Mutating a nanobody against a glutaredoxin domain-containing protein

The target is a glutaredoxin domain-containing protein from Actinomycetes.

Target sequence: MPDLTRTMSHRDDALRVVMWTKPGCAACARTEKLLTRHDVPVLEEDMTAEILQFAADMGFREAPVVLGVRPDGTSTWWAGLDFTRIAEFVGLARKERDHV

Starting nanobody sequence: QVQLQESGGGLVQAGGSLRLSCAASGRTSNILTMGWFRKAPGKEREFVAAIRRSSGSTYYADSVKGRFAFSRDNAKNTVYLQMNSLKPEDTAVYYCVASLLPFFSSRLEDYAGYWGQGTQVTVSS

A model of the two together, with the target as the first chain:
Amino acid sequence: MPDLTRTMSHRDDALRVVMWTKPGCAACARTEKLLTRHDVPVLEEDMTAEILQFAADMGFREAPVVLGVRPDGTSTWWAGLDFTRIAEFVGLARKERDHV
Amino acid sequence: QVQLQESGGGLVQAGGSLRLSCAASGRTSNILTMGWFRKAPGKEREFVAAIRRSSGSTYYADSVKGRFAFSRDNAKNTVYLQMNSLKPEDTAVYYCVASLLPFFSSRLEDYAGYWGQGTQVTVSS
């Protein structure tokens, strides 16, 4: 360790998203589609009891549960269909492509 | 970002002890879990031990329980792994990991974790 995936994500400044989803979740599908359509790197995971408990402790009651990591190393968690967070990460992905 | 500086590896005879250290620096405020994985040649990487930042709770792989002890110094953003009663099968490269997740996951730490360069531990018989 590390493996090839770690090598590709070696830049600690890389924009990335992990989202935990449930089957049949419209908000999950919509979130994933909007992010990937706009070139935000997204790793999808099946919802787990551990993530459900963590989300509940943060006051989140909806799916998806999402971790977003920004190029500056800061991060944020959100839940459900959150248009503000989606727009933020889409905007960051455009900035990365423009290489500014 | 987060930088991790590992130290304390080396060569030791079976039955001996080593203490690994990992100092974290940079943007550490979002780190929820710190701990150790190890990788031996020909084997998949293996979880060793972790500590949750918020509670200080520690947890261990079954293969090291009772022999390894995890501790931390939050003021220095440093974690320690005391390794006692070392066996040849403990031989591996040990990686410190600082994770944005509230738990360790072998798969997800490539995305949500920051990894040290590794420190070699070699236990001779």

All structures and effects on binding described here are computed predictions, not laboratory measurements.

The first mutant changes N to D at position 30, in the binder's CDR1, where the asparagine hydrogen-bonds to target S75. This is predicted to leave the nanobody better able to bind. The aspartate keeps that bond and adds one to the backbone of S75, which probably anchors the loop more firmly, although binder R27 loses contact with target G73. This mutant becomes the working design.

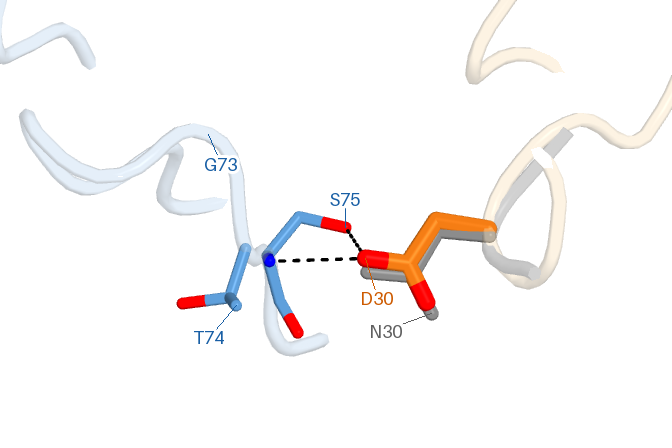
N to D at position 30 beside target G73, T74 and S75, with the old side chain gray, the new one orange and target residues blue. The close-ups each come from a single predicted structure, whose polar contacts are dashed; the text goes by what most predictions agree on, which may be fewer bonds.

The next mutant changes P to L at position 102 and S to G at 106, both in CDR3. The proline rests against target F54 and W77; the serine has no steady contact. Predicted binding deteriorates sharply, and no reliable pose emerges. Removing a proline and adding a glycine may together make the loop too flexible.

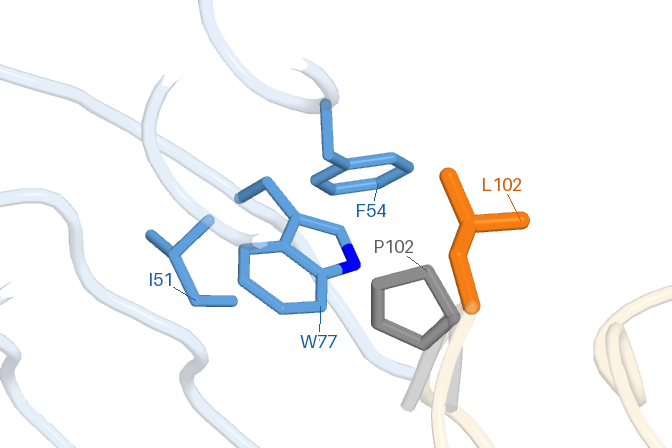
P to L at position 102, overlaid on the earlier pose, with target I51, F54 and W77.

Also in CDR3, F to I at position 104 is paired with A to L at 112. The phenylalanine has no stable target partner, and the alanine only grazes target L67. Of the working design and this mutant, the better predicted binder is the mutant. L112 reaches target V18 and L67, plausibly covering a hydrophobic patch on the strands, while I104 remains out of contact. The pose shifts, and binder P102 leaves target W77. Neither mutation can be credited alone, and both are carried forward.

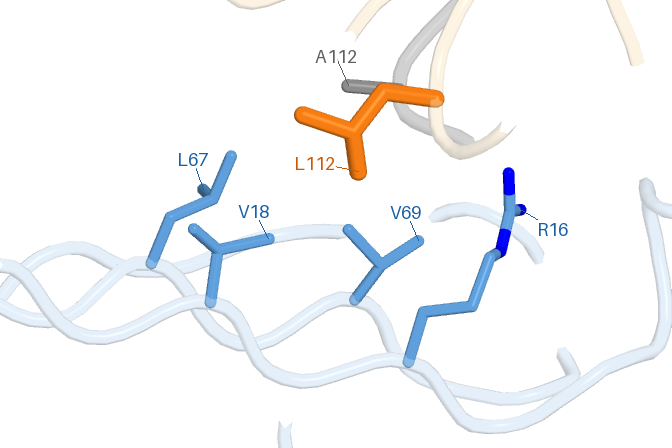
A to L at position 112, with target R16, V18, L67 and V69.

R to N at position 27 in CDR1 comes with L to Y at 108 in CDR3. The arginine now lies against target G73 and T74, and the leucine against target E45. The computed outcome is a loss of binding. Y108 hydrogen-bonds to target W20 and E45 and touches L43, but N27 hardly reaches target T74. The lost arginine contacts may outweigh these gains, or the tyrosine may carry a cost of its own.

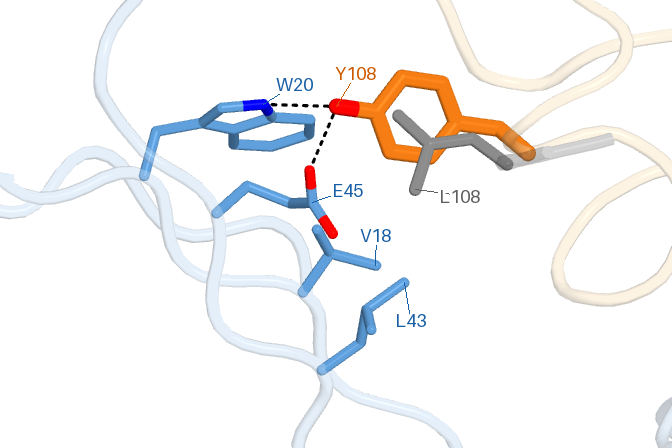
L to Y at position 108, with target V18, W20, L43 and E45.

L to Q at position 100 alters a CDR3 residue seated on target L67 and V69. One would expect this mutant to bind far more weakly than the working design. The glutamine retains only the V69 contact. A polar amide probably suits this greasy surface poorly, since it gives up water without finding a hydrogen-bond partner.

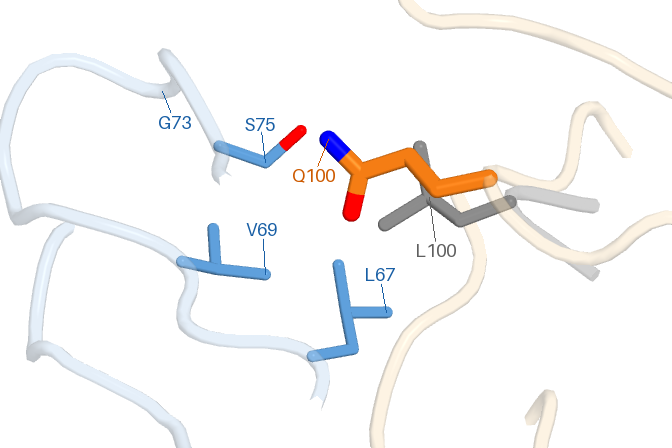
L to Q at position 100, with target L67, V69, G73 and S75.

The following mutant combines T to S at position 33 and M to F at 34 in CDR1, R to W at 53 in CDR2, and S to D at 99 in CDR3. None of the original residues steadily touches the target. The nanobody is predicted to be much less able to bind, and its placement becomes uncertain. Direct contacts do not explain this; the mutations may disturb the packing that supports the loops.

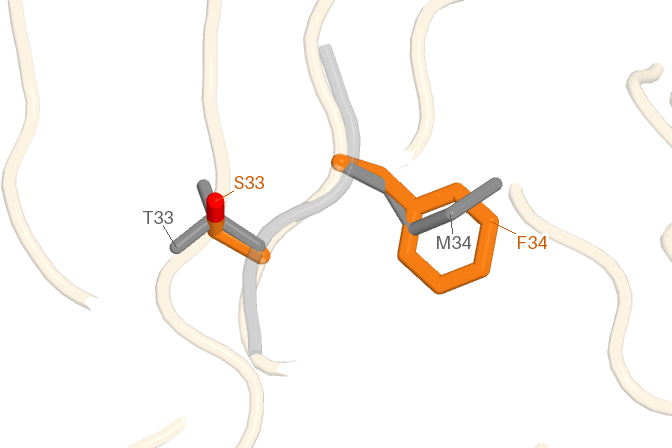
T to S at position 33 and M to F at 34, overlaid on the earlier pose.

P to G at position 102 and L to P at 108 replace CDR3 residues that touch target F54 and E45, respectively. Modelled binding deteriorates greatly, with no dependable pose. Glycine frees the backbone and proline restricts it, so either could distort the loop.

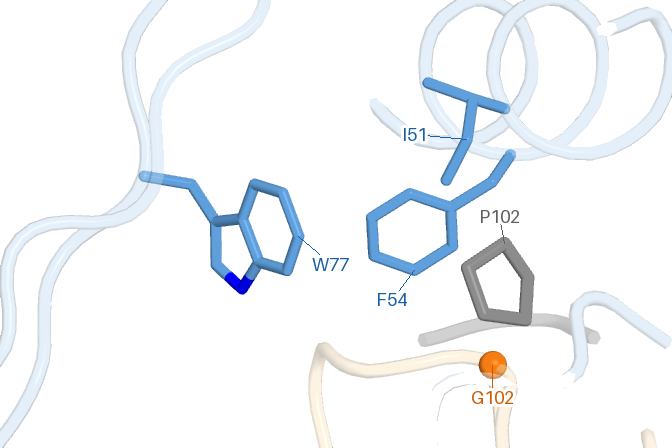
P to G at position 102, with target I51, F54 and W77.

Next come D to E at position 30, F to P at 103, R to Y at 107 and Y to W at 111. D30 bonds to target S75. In CDR3, F103 lies on target E50 and I51, R107 forms a salt bridge with target E45, and Y111 covers target R16, V18 and L43 while its backbone bonds to target R11. The working design is by far the better predicted binder. The mutant cannot be placed reliably, perhaps because it loses an aromatic contact and a charge pair at once.

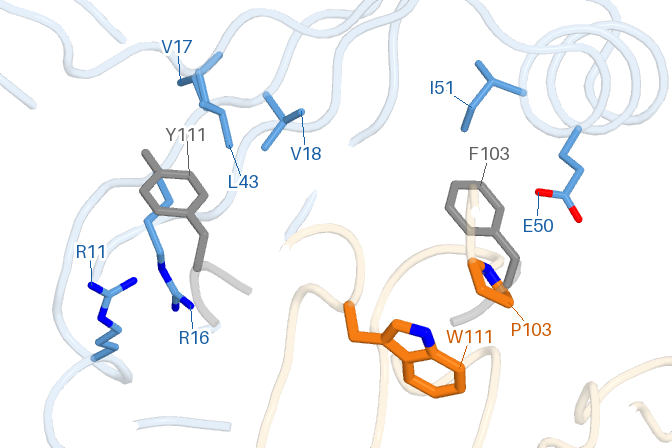
Y to W at position 111 and F to P at 103, overlaid on the earlier pose, with target residues including R16, V18, L43, E50 and I51.

Another mutant changes D to Q at position 30, L to I at 32, F to V at 103 and Y to S at 111. L32, in CDR1, touches target F54, and the others have the contacts just described. The predicted outcome is a loss of binding. Q30 and I32 preserve their predecessors' contacts, but V103 loses target I51 and S111 makes only a backbone bond to target R16. Binder L112 also leaves target L67. Although binder P102 and L108 gain contacts, these probably cannot replace the aromatic rings.

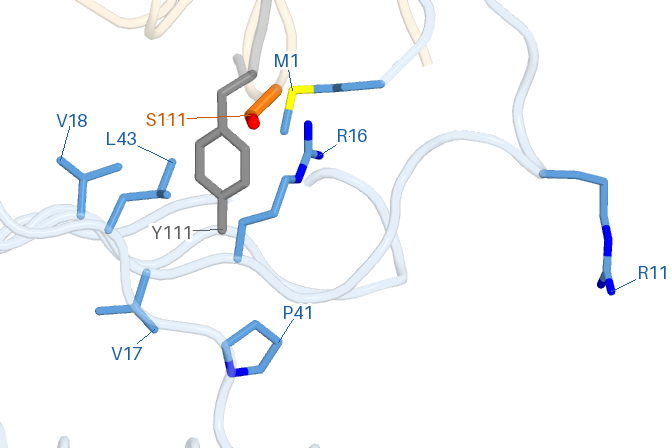
Y to S at position 111, with target residues including R11, R16, V18 and L43.

T to S at position 33 is now combined with T to P at 58 in CDR2, I back to F at 104, and Y to F at 111. Only the tyrosine has steady contacts, chiefly with target R16, V18 and L43. One would expect this mutant to bind more weakly. F111 covers the same residues and the other positions stay out of contact, so the contacts offer no clear cause.

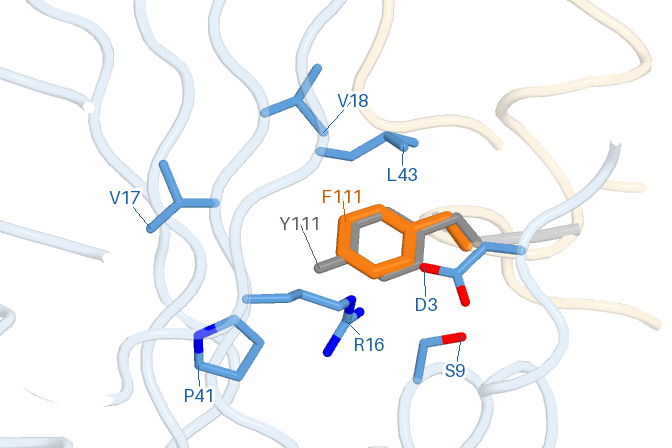
Y to F at position 111, with target residues including R16, V18 and L43.

D to S at position 30 accompanies Y to W at 114 in CDR3. The aspartate bonds to target S75, and the tyrosine leans on target D12. The pair is predicted to leave the nanobody less able to bind. S30 still bonds to S75 but no longer to its backbone, while W114 bonds to D12 and binder Q1 to the backbone of target G73. Serine may be too short here, though the tryptophan could also be responsible.

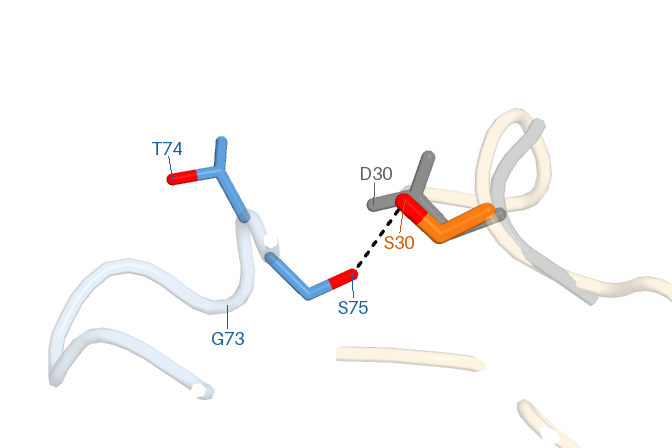
D to S at position 30, with target G73, T74 and S75.

T to S at position 33 and E to V at 109, in CDR3, both change residues with no lasting target contact. Predicted binding remains comparable. Neither new residue engages the target. Binder R107 gains packing against target M8 and E45, and binder D110 against target S9, while binder L100 loses target L67. These shifts may cancel, and the working design stays as it is.

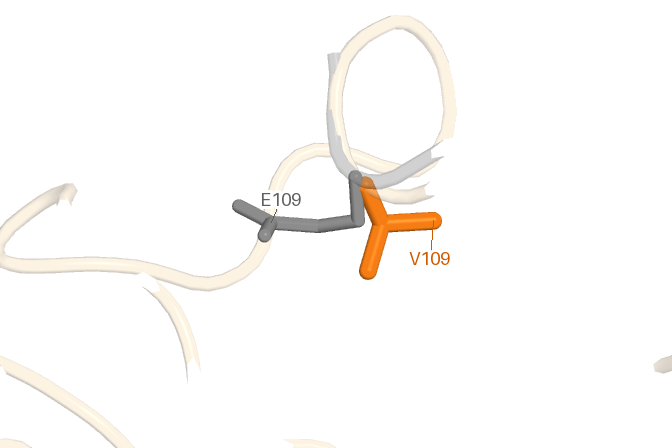
E to V at position 109, with no target residue near enough to be drawn.

The next mutant changes F to Y at position 103 and L back to A at 112. The phenylalanine touches target E50 and I51, and the leucine target V18 and L67. Of the two designs, the better predicted binder is the working design. Y103 keeps the same partners and binder P102 gains target I51 and W77, but A112 loses V18 and only brushes L67. This suggests that hydrophobic bulk at 112 matters, although the added hydroxyl at 103 may contribute.

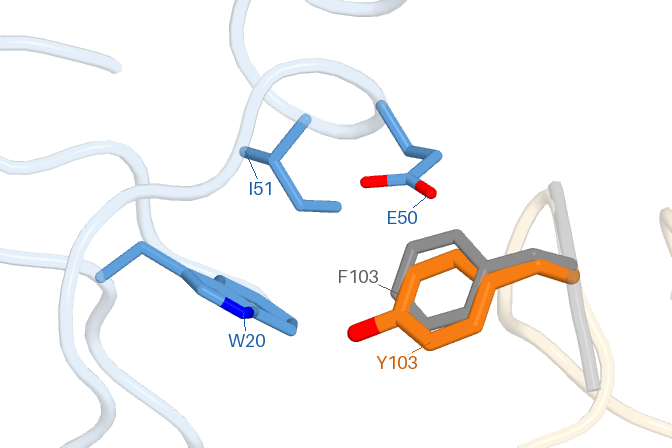
F to Y at position 103, with target W20, E50 and I51.

T to S at position 33 and E to V at 109 return, joined by R to K at 52 in CDR2 and S to T at 106 in CDR3. None of these positions has a steady target partner. The computed outcome is a gain in binding. The new residues also stay out of contact, but the backbones of binder D110 and G113 now hydrogen-bond to target H10, while binder L100 loses target L67. Because the first pair made little difference alone, K52 or T106 probably helps, perhaps together with that pair, by adjusting loop shape. All four mutations enter the working design.

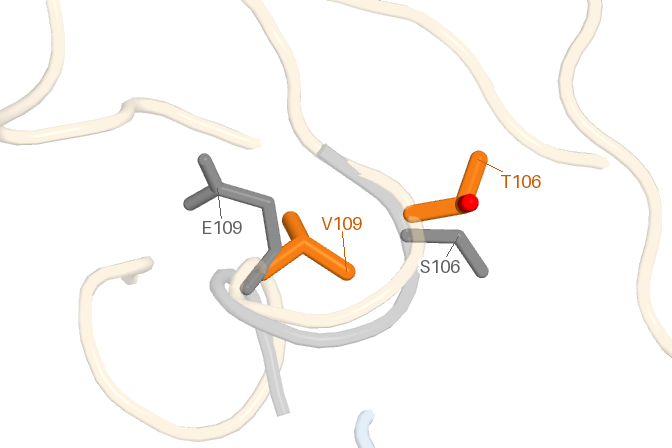
E to V at position 109 and S to T at 106, with no target residue near enough to be drawn.

F to W at position 103 is paired with D to K at 110 in CDR3. F103 rests on target E50 and I51; D110 touches target P2 and bonds to the backbone of target D3 as well as to H10. One would expect weaker binding from this mutant. W103 keeps its partners, but K110 has none and the pose shifts. Binder Y111 loses its packing on target R16 and V18, and binder G113 its bond to H10. Lysine cannot accept hydrogen bonds through its side chain as aspartate does, which may release this part of the loop.

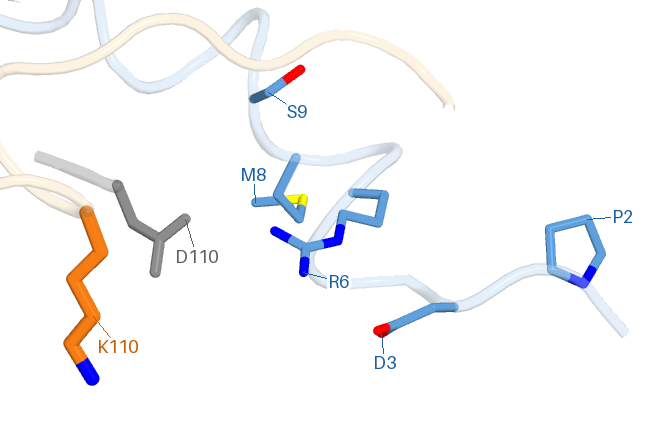
D to K at position 110, with target P2, D3, R6, M8 and S9.

D to Q at position 30 now comes with R to F at 107. D30 bonds to target S75, while R107 touches target M8 and pairs with target E45. The nanobody is predicted to be far less able to bind. Q30 preserves the S75 bonds and binder L108 gains target L43, but F107 finds no stable partner. The missing salt bridge is the likeliest cause, though position 30 also loses its charge.

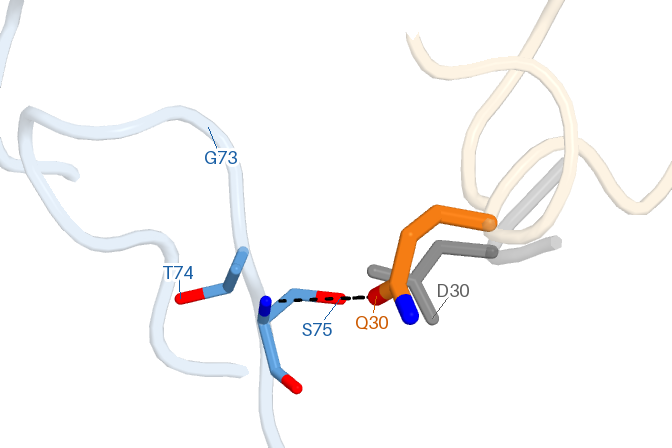
D to Q at position 30, with target G73, T74 and S75.

Within CDR3, another mutant changes L to S at position 100, F to Y at 103, L to M at 108 and G to E at 113. L100 touches target V69, F103 target E50 and I51, and L108 target E45, while the G113 backbone bonds to target H10. Computed binding deteriorates severely, and no trustworthy pose results. A polar residue at 100 is a plausible cause, given the earlier glutamine, but the effects cannot be separated.

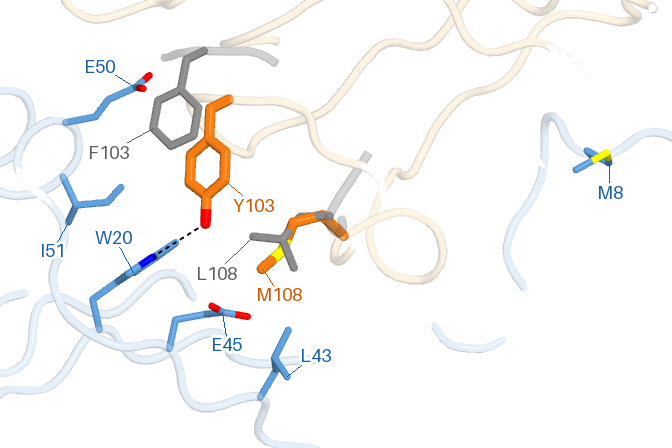
F to Y at position 103 and L to M at 108, with target M8, W20, L43, E45, E50 and I51.

G to L at position 113 changes only the glycine whose backbone bonds to target H10. The better predicted binder, by a wide margin, is the working design. L113 loses the bond and scarcely meets H10, although binder L108 gains target L43. The loop probably needs the small size or backbone freedom of glycine here.

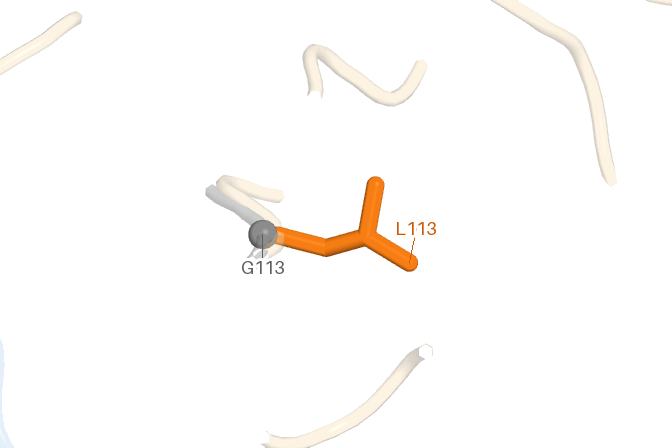
G to L at position 113, with no target residue near enough to be drawn.

P to V at position 102 replaces the proline lying against target F54. The predicted outcome is a large loss of binding. Valine still touches F54, so that contact does not explain the result. The mutants carrying leucine or glycine here also fare badly, which suggests that proline's ring holds the loop in a useful shape.

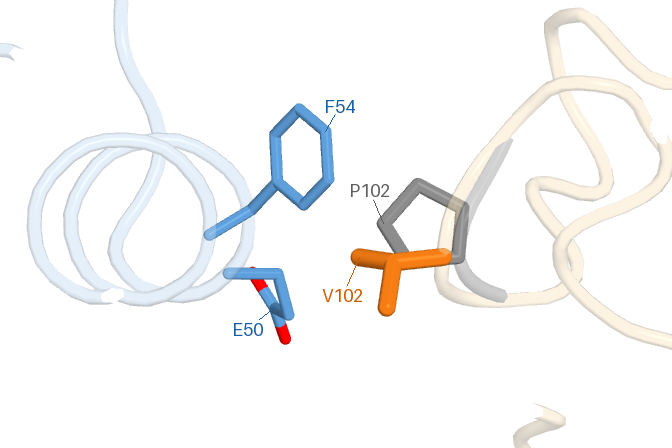
P to V at position 102, with target E50 and F54.

The best design overall is the working design carrying N to D at position 30, T to S at 33, R to K at 52, F to I at 104, S to T at 106, E to V at 109 and A to L at 112. It is predicted to bind far better than the starting nanobody, with a confidently modelled interface.

Final sequence: QVQLQESGGGLVQAGGSLRLSCAASGRTSDILSMGWFRKAPGKEREFVAAIKRSSGSTYYADSVKGRFAFSRDNAKNTVYLQMNSLKPEDTAVYYCVASLLPFISTRLVDYLGYWGQGTQVTVSS

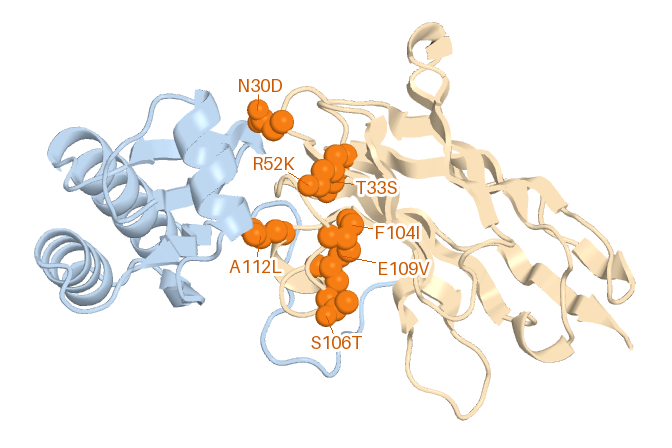
The final complex, with the target pale blue, the binder pale orange and side chains that differ from the start as orange spheres.

Against this target, the predictions favor a CDR3 that lays hydrophobic side chains across the strands and helix. Leucines at binder positions 100 and 112 meet target V69, V18 and L67, and the untested L101 meets target W20 and W77. Aromatic rings appear to suit position 103, against target E50 and I51, and position 111, against target R16, V18 and L43, with phenylalanine and tyrosine respectively in the best design.

The favored polar anchors are aspartate at 30 for target S75, arginine at 107 for target E45, and aspartate at 110 for the target's N-terminal loop, although the evidence for the last two comes from combined mutations. The clearest things to avoid are a polar residue at 100 and replacement of the binder's P102 or G113, which probably shape the loop. Positions away from the target also need care, since changes there can raise or sharply lower predicted binding.